# Mutating a minibinder against a hagfish peptidyl-tRNA hydrolase

The target was peptidyl-tRNA hydrolase 2, mitochondrial-like, from Myxine glutinosa.

Target sequence: MVIRTIDMASTIRAREDGEEKLVLVVRSDLGMRKGKVAAQCAHAAVSAYKRAALHNAEGLQRWEHRGQPKEVLRAQDEKALSYLLTHARILGLQVSPVDDTLRTLIAPGSCTVLGIGPGAAGIIDIVTGHLNRY

Starting binder: SSSEEIIEALKKLIKKAFKLALEVAFMVIKQNNNNNGKGGDDDDDDDDEDAFEDVMKMLRKIMKEAKEELRELLSS

Predicted structure:
């Protein structure tokens, strides 16, 4: 099936034309207070930065040169984050899910924030352009 | 000499990551404050001081993790 191949051609052209951005997607169903949301988003951003330094240094440099554009968006629940993660990976974007690694909750590995990028803004918009701002 | 260069590059990456973490945290708090309006703040015992405490706790943990991971890269 080649639907992804056709989408990848559009994705490649968007990378050539676009600015880079980092998107952080927050679950709205957990009732996290703003300090915890801020902390989880910061964690996702650092994770995205580390991943880009290792795997996409050129994209990281472009993003830094262009002022590190960032957006914080919201998604309904963990299922929505999982879909976004899968969609972003199919398009070749870096993803950085964050969970409660310090075990403040008993449930293991529940994702609270998903970082996408830094990467071509046009490609990221394919994944997240329908989401509302946090 | 080359190990000195690697250490300085890692310190630079750590500083950049810390700056990014702070910028993101403040952006989130500002965005939350703007979106909730003034009325939301009256039932909000989640004032900015409490939020900054949560942020600082997490930043210390994030930076510790980042330093440990970079040391592991140096060891390999």
């Amino acid at each position: 099936m080649v639907i992804r191949t056709i989408d990848m051609a559009s994705t490649i052209r968007a990378r050539e034309d676009g600015e880079e951005k980092l998107v952080l997607v927050v679950r709205s169903d957990l009732g996290m207070r703003k300090g915890k949301v801020a902390a989880q988003c910061a964690h996702a951003a650092v994770s995205a930065y580390k991943r880009a330094a290792l795997h996409n240094a050129e994209g990281l440099q472009r993003w830094e040169h262009r002022g590190q554009p960032k957006e914080v968006l919201r998604a309904q629940d963990e299922k929505a984050l999982s879909y976004l993660l899968t969609h972003a990976r199919i398009l070749g974007l870096q993803v950085s899910p964050v969970d409660d690694t310090l075990r403040t909750l008993i449930a293991p590995g529940s994702c609270t924030v998903l970082g996408i990028g830094p990467g071509a803004a046009g490609i990221i918009d394919i994944v997240t352009g329908h989401l509302n701002r946090y | 000499s080359s190990s000195e260069e690697i250490i300085e590059a890692l310190k630079k990456l750590i500083k950049k990551a810390f700056k990014l973490a702070l910028e993101v945290a403040f952006m989130v708090i500002k965005q939350n404050n703007n979106n909730n309006g003034k009325g939301g703040d009256d039932d909000d015992d989640d004032d900015d001081e409490d939020a900054f405490e949560d942020v600082m706790k997490m930043l210390r943990k994030i930076m510790k993790e980042a330093k440990e991971e970079l040391r592991e890269l140096l060891s390999s």

No affinity measurements support what follows; every structure and outcome is a prediction.

## Helix 1 near the target's Tyr134

Consider leucine in place of Val28 and alanine in place of Asn33, which together weakened predicted binding. The binder's Val28 had nestled among the target's Val37, Ala38, Cys41, Val72 and Tyr134, and leucine lost Val37 despite being longer. Alanine gave up a hydrogen bond to the target's Lys34, and the binder's Val24 and Met27 also lost some packing. Either poorer fit or the missing bond could have been responsible.

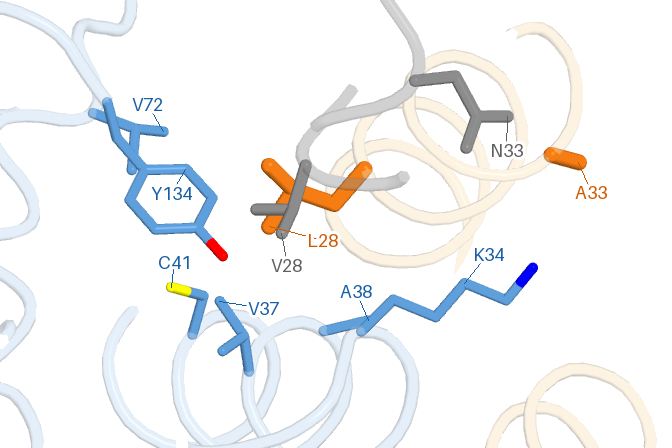
Leucine in place of Val28 and alanine in place of Asn33 near the target's Lys34, Val37, Ala38, Cys41, Val72 and Tyr134, with old side chains gray, new ones orange and target residues blue. In every panel, a dashed line is a polar contact in that particular model; a bond that most other predictions lack is treated as absent in the text.

With methionine in place of Leu13, leucine in place of Ala25, glutamate in place of Asn35 and isoleucine in place of Leu73, the binder likely ranked alongside its parent, still the starting sequence. Met13 kept the packing on the target's Tyr49, and Leu25 reached its Ala38. Glu35 lost a hydrogen bond to the backbone of the target's Tyr134, while Ile73 made no lasting contact. Small gains and losses may have cancelled.

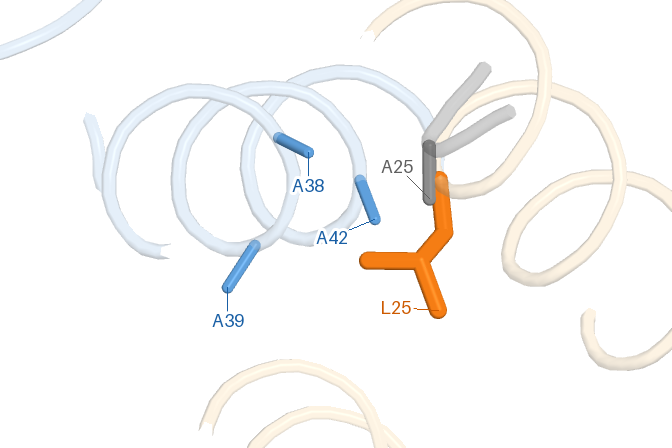
Leucine in place of Ala25, with the target's Ala38, Ala39 and Ala42.

The interface after putting valine in place of Ala21, glycine in place of Asn32, tryptophan in place of Asp44 and glutamine in place of Glu65 was predicted to be far less stable. Asn32 had rested against the target's Lys34 and Tyr134 and hydrogen-bonded to the tyrosine, whereas glycine only grazed that residue. Val21 pressed on the target's Ala42, which alanine had just brushed, and Trp44 and Gln65 found no steady partner. Lost bonding at 32 and crowding at 21 were both plausible causes.

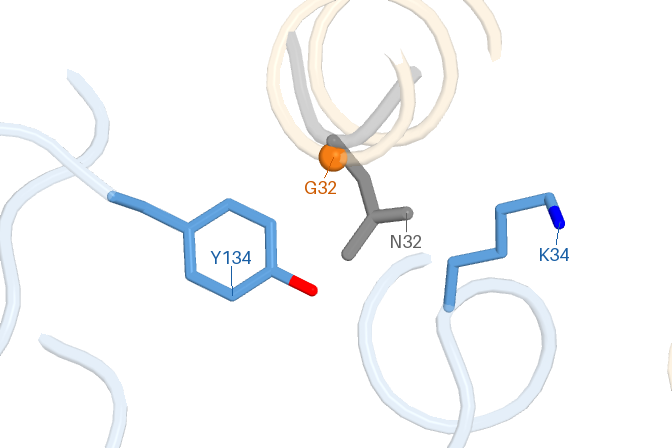
Glycine in place of Asn32, with the target's Lys34 and Tyr134.

## The surface around the target's Ala42 and Val46

For serine in place of Ala17 and glutamate in place of Met58, the computed call was no difference. Ser17 settled against the target's Val46. In helix 2, Glu58 kept methionine's contact with the target's Ala39 and added packing and a hydrogen bond to its His43. A new hydrogen bond need not help, since polar groups must shed water to form it.

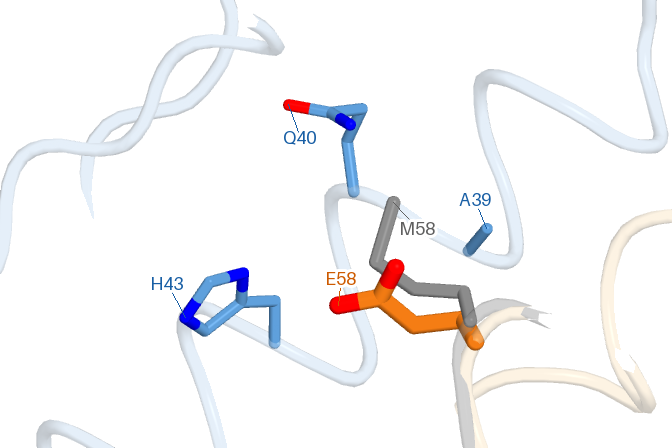
Glutamate in place of Met58, with the target's Ala39, Gln40 and His43.

Consider alanine in place of Lys16, glycine in place of Ala21, glutamine in place of Glu23 and lysine in place of Asp45, which left predicted binding about the same. Ala16 still touched the target's Tyr49, but the salt bridges from position 16 to the target's Glu64 and from 23 to its Lys70 disappeared. Gly21 made only glancing contact, and Lys45 none that lasted. Either those bridges mattered little or another mutation offset their loss.

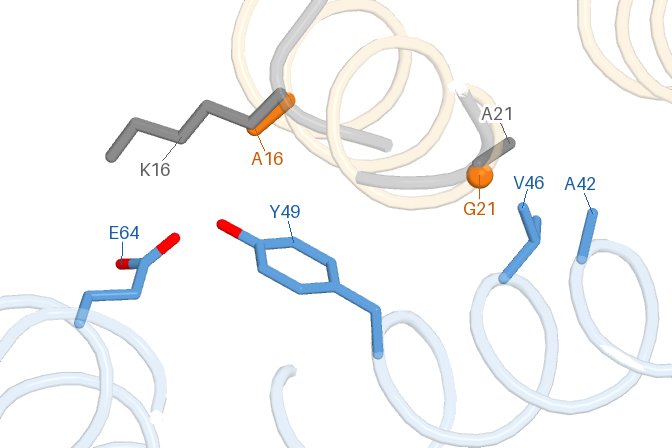
Alanine in place of Lys16 and glycine in place of Ala21, with the target's Ala42, Val46, Tyr49 and Glu64.

With alanine in place of Val24, isoleucine in place of Ala51, glutamate in place of Asp54 and arginine in place of Lys61, the binder likely ranked far below the parent. Val24 had filled a largely nonpolar patch formed by the target's Leu24, Cys41, Ala42, Ala45 and Lys70, which alanine hardly reached. Ile51 joined Glu54 against the target's Gly35, Arg61 stayed clear, and the binder's Asp48 lost its salt bridge to the target's Lys34. The emptied patch was the likeliest cause, though it was not tested alone.

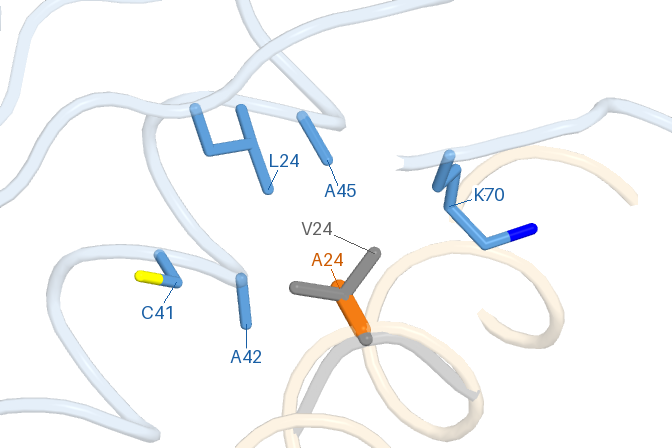
Alanine in place of Val24, with the target's Leu24, Cys41, Ala42, Ala45 and Lys70.

## Helix 1 and the loop beside the target's Lys34

The interface after putting alanine in place of Lys16, serine in place of Ala17, glycine in place of Ala25 and histidine in place of Asn32 was modelled as more stable. His32 preserved asparagine's contacts, including the hydrogen bond to the target's Tyr134. Ser17 lay against the target's Val46 and Tyr49, while Ala16 again gave up the bridge to its Glu64. Gly25 only skimmed the target's Ala38 and Ala42, and the binder's loop residues Asp45 and Asp46 gained hydrogen bonds to the target backbone at Lys34 and Gly35.

Ala16 and Ser17 had each appeared in a neutral design, which hinted at Gly25, His32 or the combination as the source of the gain. This design became the parent.

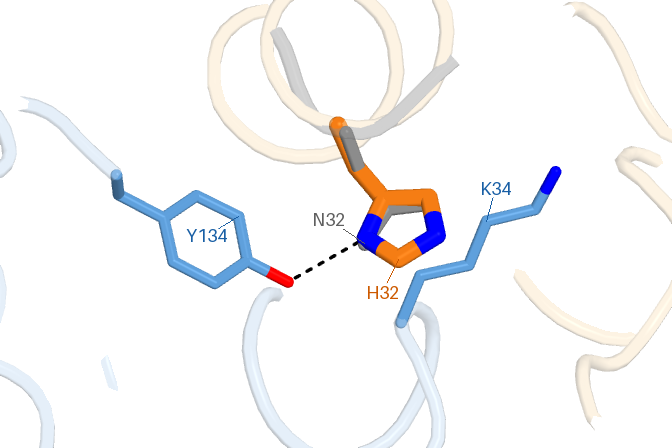
Histidine in place of Asn32, with the target's Lys34 and Tyr134.

For arginine in place of Ala21 and aspartate in place of Glu23, the computed call was worse. The shorter aspartate lost the salt bridge to the target's Lys70, while arginine pushed against its Ala42 and Val46. The binder's Leu20, Val24 and Val55 each lost some packing. Because an earlier design had tolerated losing that bridge, bulk at 21 seemed the stronger suspect.

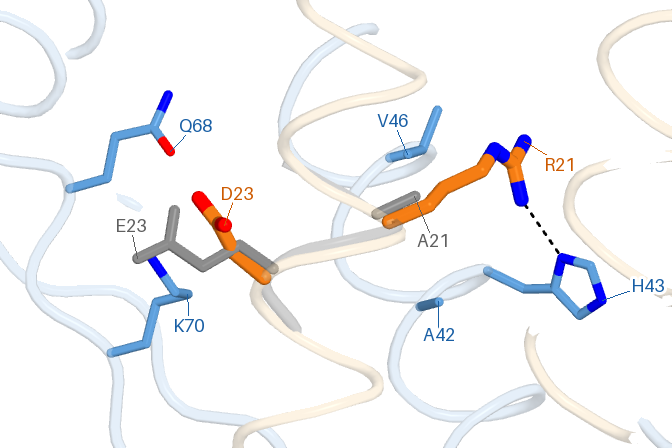
Arginine in place of Ala21 and aspartate in place of Glu23, with the target's Ala42, His43, Val46, Gln68 and Lys70.

Consider tryptophan in place of both Leu13 and Asp46, which left expected binding about where it was. Trp13 spread beyond the target's Tyr49 to its Val46 and Lys50. Trp46 exchanged contacts with the target's Arg33 and Lys34 for packing on Gly35, Ala38 and Ala39, while the binder's Asp45 lost its backbone hydrogen bond to the target. The rings apparently traded contacts without improving the fit.

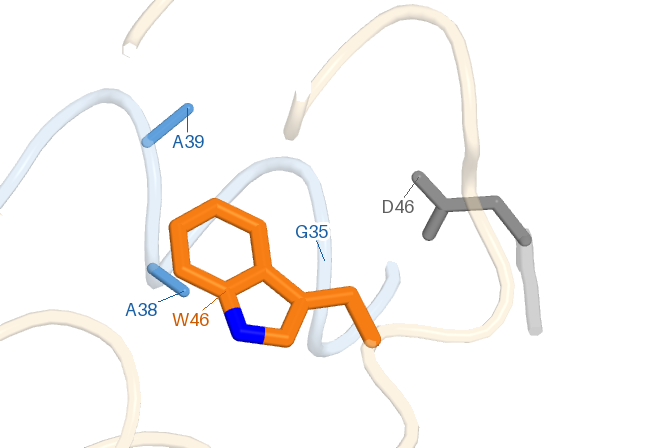
Tryptophan in place of Asp46, with the old binder laid onto the new pose and the target's Gly35, Ala38 and Ala39.

With glutamate in place of Gln31 and serine in place of Asp45, the binder likely ranked level with the parent. Glu31 lost glutamine's packing on the target's Tyr134 and its hydrogen bond to the backbone of Val72. Ser45 let go of the target's Arg33 and Lys34. These polar contacts therefore appeared dispensable.

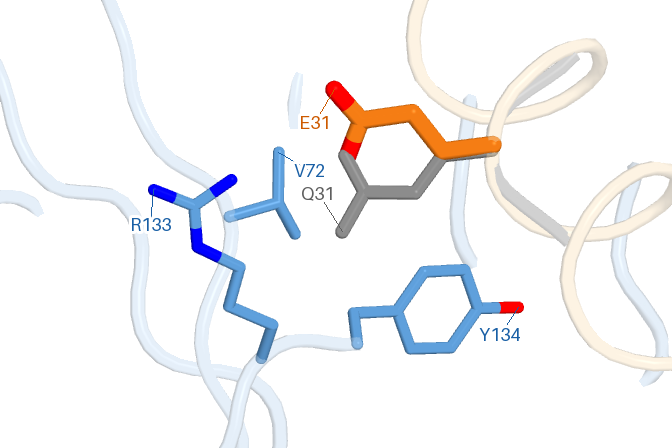
Glutamate in place of Gln31, with the target's Val72, Arg133 and Tyr134.

## Both helices around the target's Tyr49 and Lys50

The interface after putting glycine in place of Ala21 and aspartate in place of Ala66 was predicted to be more stable. Ala66 had made no steady contact, but aspartate formed a salt bridge with the target's Lys50, against which the binder's Leu13 and Ser17 now also packed. Gly21, like alanine, only brushed the target's Ala42 and Val46. The new charge pair or a closer approach allowed by glycine could have helped, and both mutations passed into the new parent.

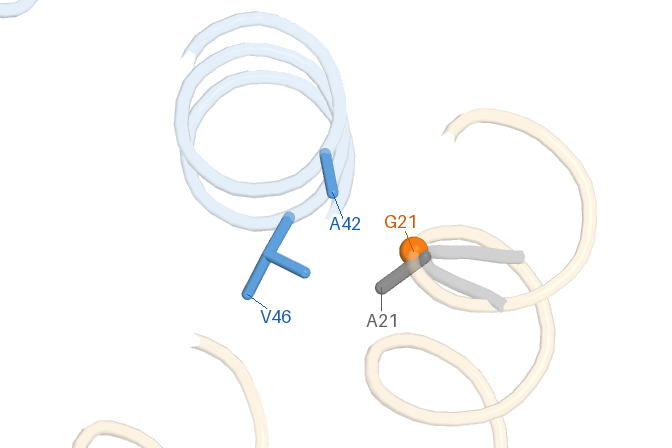
Glycine in place of Ala21, with the target's Ala42 and Val46.

For valine in place of Leu20, glutamate in place of Ile29, proline in place of Asp46 and histidine in place of Asp66, the computed call was much worse. Val20 kept the target's Tyr49 and Trp63 but fell short of its Ala45 and Lys70. Glu29 touched the target's Lys34 instead of Ala38, and Pro46, which has no backbone NH, lost all of aspartate's contacts. His66 exchanged the salt bridge with the target's Lys50 for a hydrogen bond. These losses could not be weighed separately.

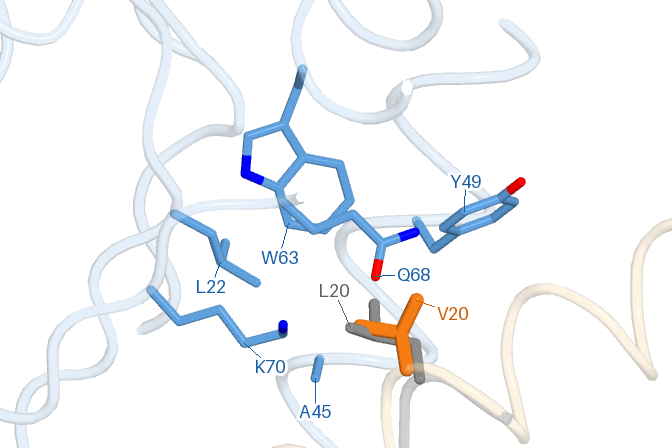
Valine in place of Leu20, with the target's Leu22, Ala45, Tyr49, Trp63, Gln68 and Lys70.

Consider tyrosine in place of Met27, tryptophan in place of His32, glutamine in place of Ala51 and glutamine in place of Asp66, which greatly weakened predicted binding. Trp32 retained its packing but lost the hydrogen bond to the target's Tyr134, and uncharged Gln66 merely leaned on the target's Lys50. Tyr27 reached the target's Val72, which the binder's Val28 lost, and Gln51 reached its Gly35. The extra packing seemingly could not replace the lost polar bonds, and may itself have crowded the interface.

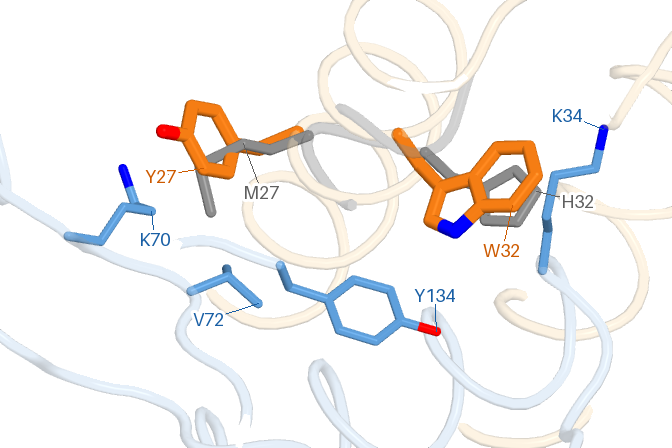
Tryptophan in place of His32 and tyrosine in place of Met27, with the target's Lys34, Lys70, Val72 and Tyr134.

## The loop and the helix faces opposite the target's Gly35 to Val46

With lysine in place of Glu4, glutamate in place of Asn35, lysine in place of Asp45 and alanine in place of Asp46, the binder likely ranked alongside the parent. Position 4 stayed out of contact, and Glu35 again lost the bond to the backbone of the target's Tyr134. Both loop residues released the target's Arg33 and Lys34, suggesting that the loop's grip contributed little.

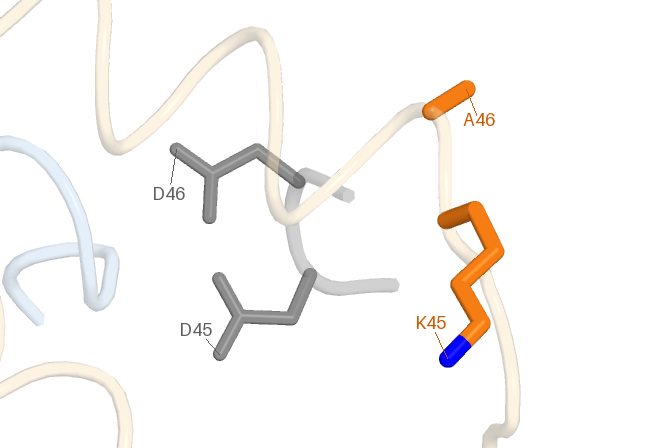
Alanine in place of Asp46 and lysine in place of Asp45, with the old binder laid onto the new pose and no target residue near enough to draw.

The interface after putting glutamate in place of Met58 and asparagine in place of Ser75 was modelled as about equally stable. Position 75 stayed away from the target. Glu58 kept methionine's packing on the target's Ala39 and His43 and hydrogen-bonded to the histidine, once more without apparent benefit.

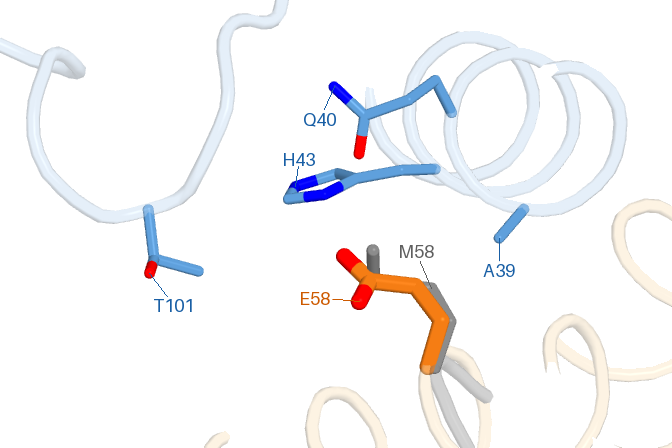
Glutamate in place of Met58, with the target's Ala39, Gln40, His43 and Thr101.

For tyrosine in place of Ser17, tryptophan in place of Gly21, methionine in place of Gln31 and tyrosine in place of Asp54, the computed call was worse. Tyr17 touched the same residues as serine, and Met31 swapped backbone hydrogen bonds for packing. Trp21 covered the target's Ala39, Ala42, His43 and Val46, while Tyr54 extended from its Gly35 to Lys36 and Ala39. The binder's Leu13 and Val24 lost contacts, as might happen if the rings propped the helices away from the target.

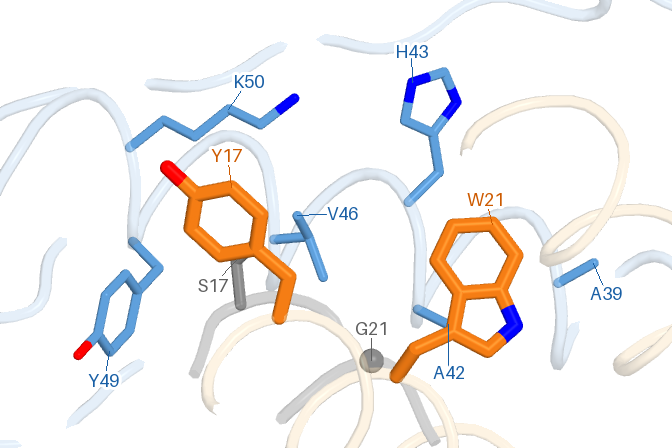
Tyrosine in place of Ser17 and tryptophan in place of Gly21, with the target's Ala39, Ala42, His43, Val46, Tyr49 and Lys50.

## The whole interface

The best design carried Ala16, Ser17, Gly21, Gly25, His32 and Asp66. It was predicted to bind far better than the starting binder, with a confidently modelled interface.

Final binder: SSSEEIIEALKKLIKASFKLGLEVGFMVIKQHNNNNGKGGDDDDDDDDEDAFEDVMKMLRKIMKEDKEELRELLSS

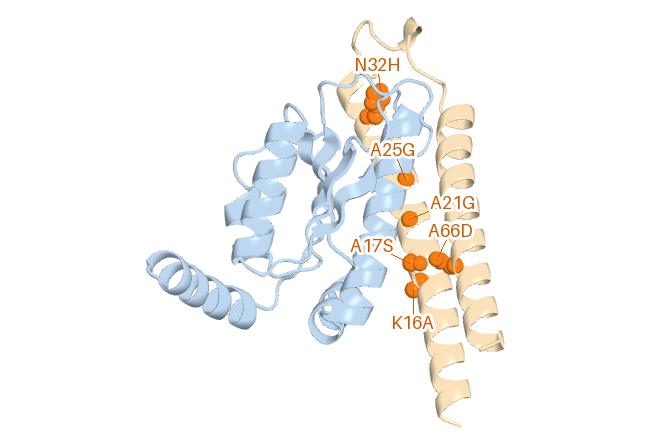
The final complex, with the target pale blue, the binder pale orange and the side chains that differ from the start as orange spheres.

The predictions favored a nonpolar ridge on helix 1: Leu20 against the target's Tyr49 and Trp63, Val24 against its Cys41, Ala42 and Ala45, and Val28 against its Val37, Val72 and Tyr134. They also favored a hydrogen-bonding side chain such as histidine at 32 for the target's Tyr134, and aspartate at 66 for its Lys50. Small residues suited 17, 21 and 25, although leucine was tolerated at 25. The binder's positions 13, 45 and 58 accepted substitutions, as did 46 outside the design containing proline.

The changes to avoid, according to the predictions, were resizing the ridge residues, placing anything larger than alanine at 21, enlarging 51 or 54, and removing the hydrogen bond at 32 or the charge at 66. Each appeared only in company with other mutations, so these preferences remained inferences.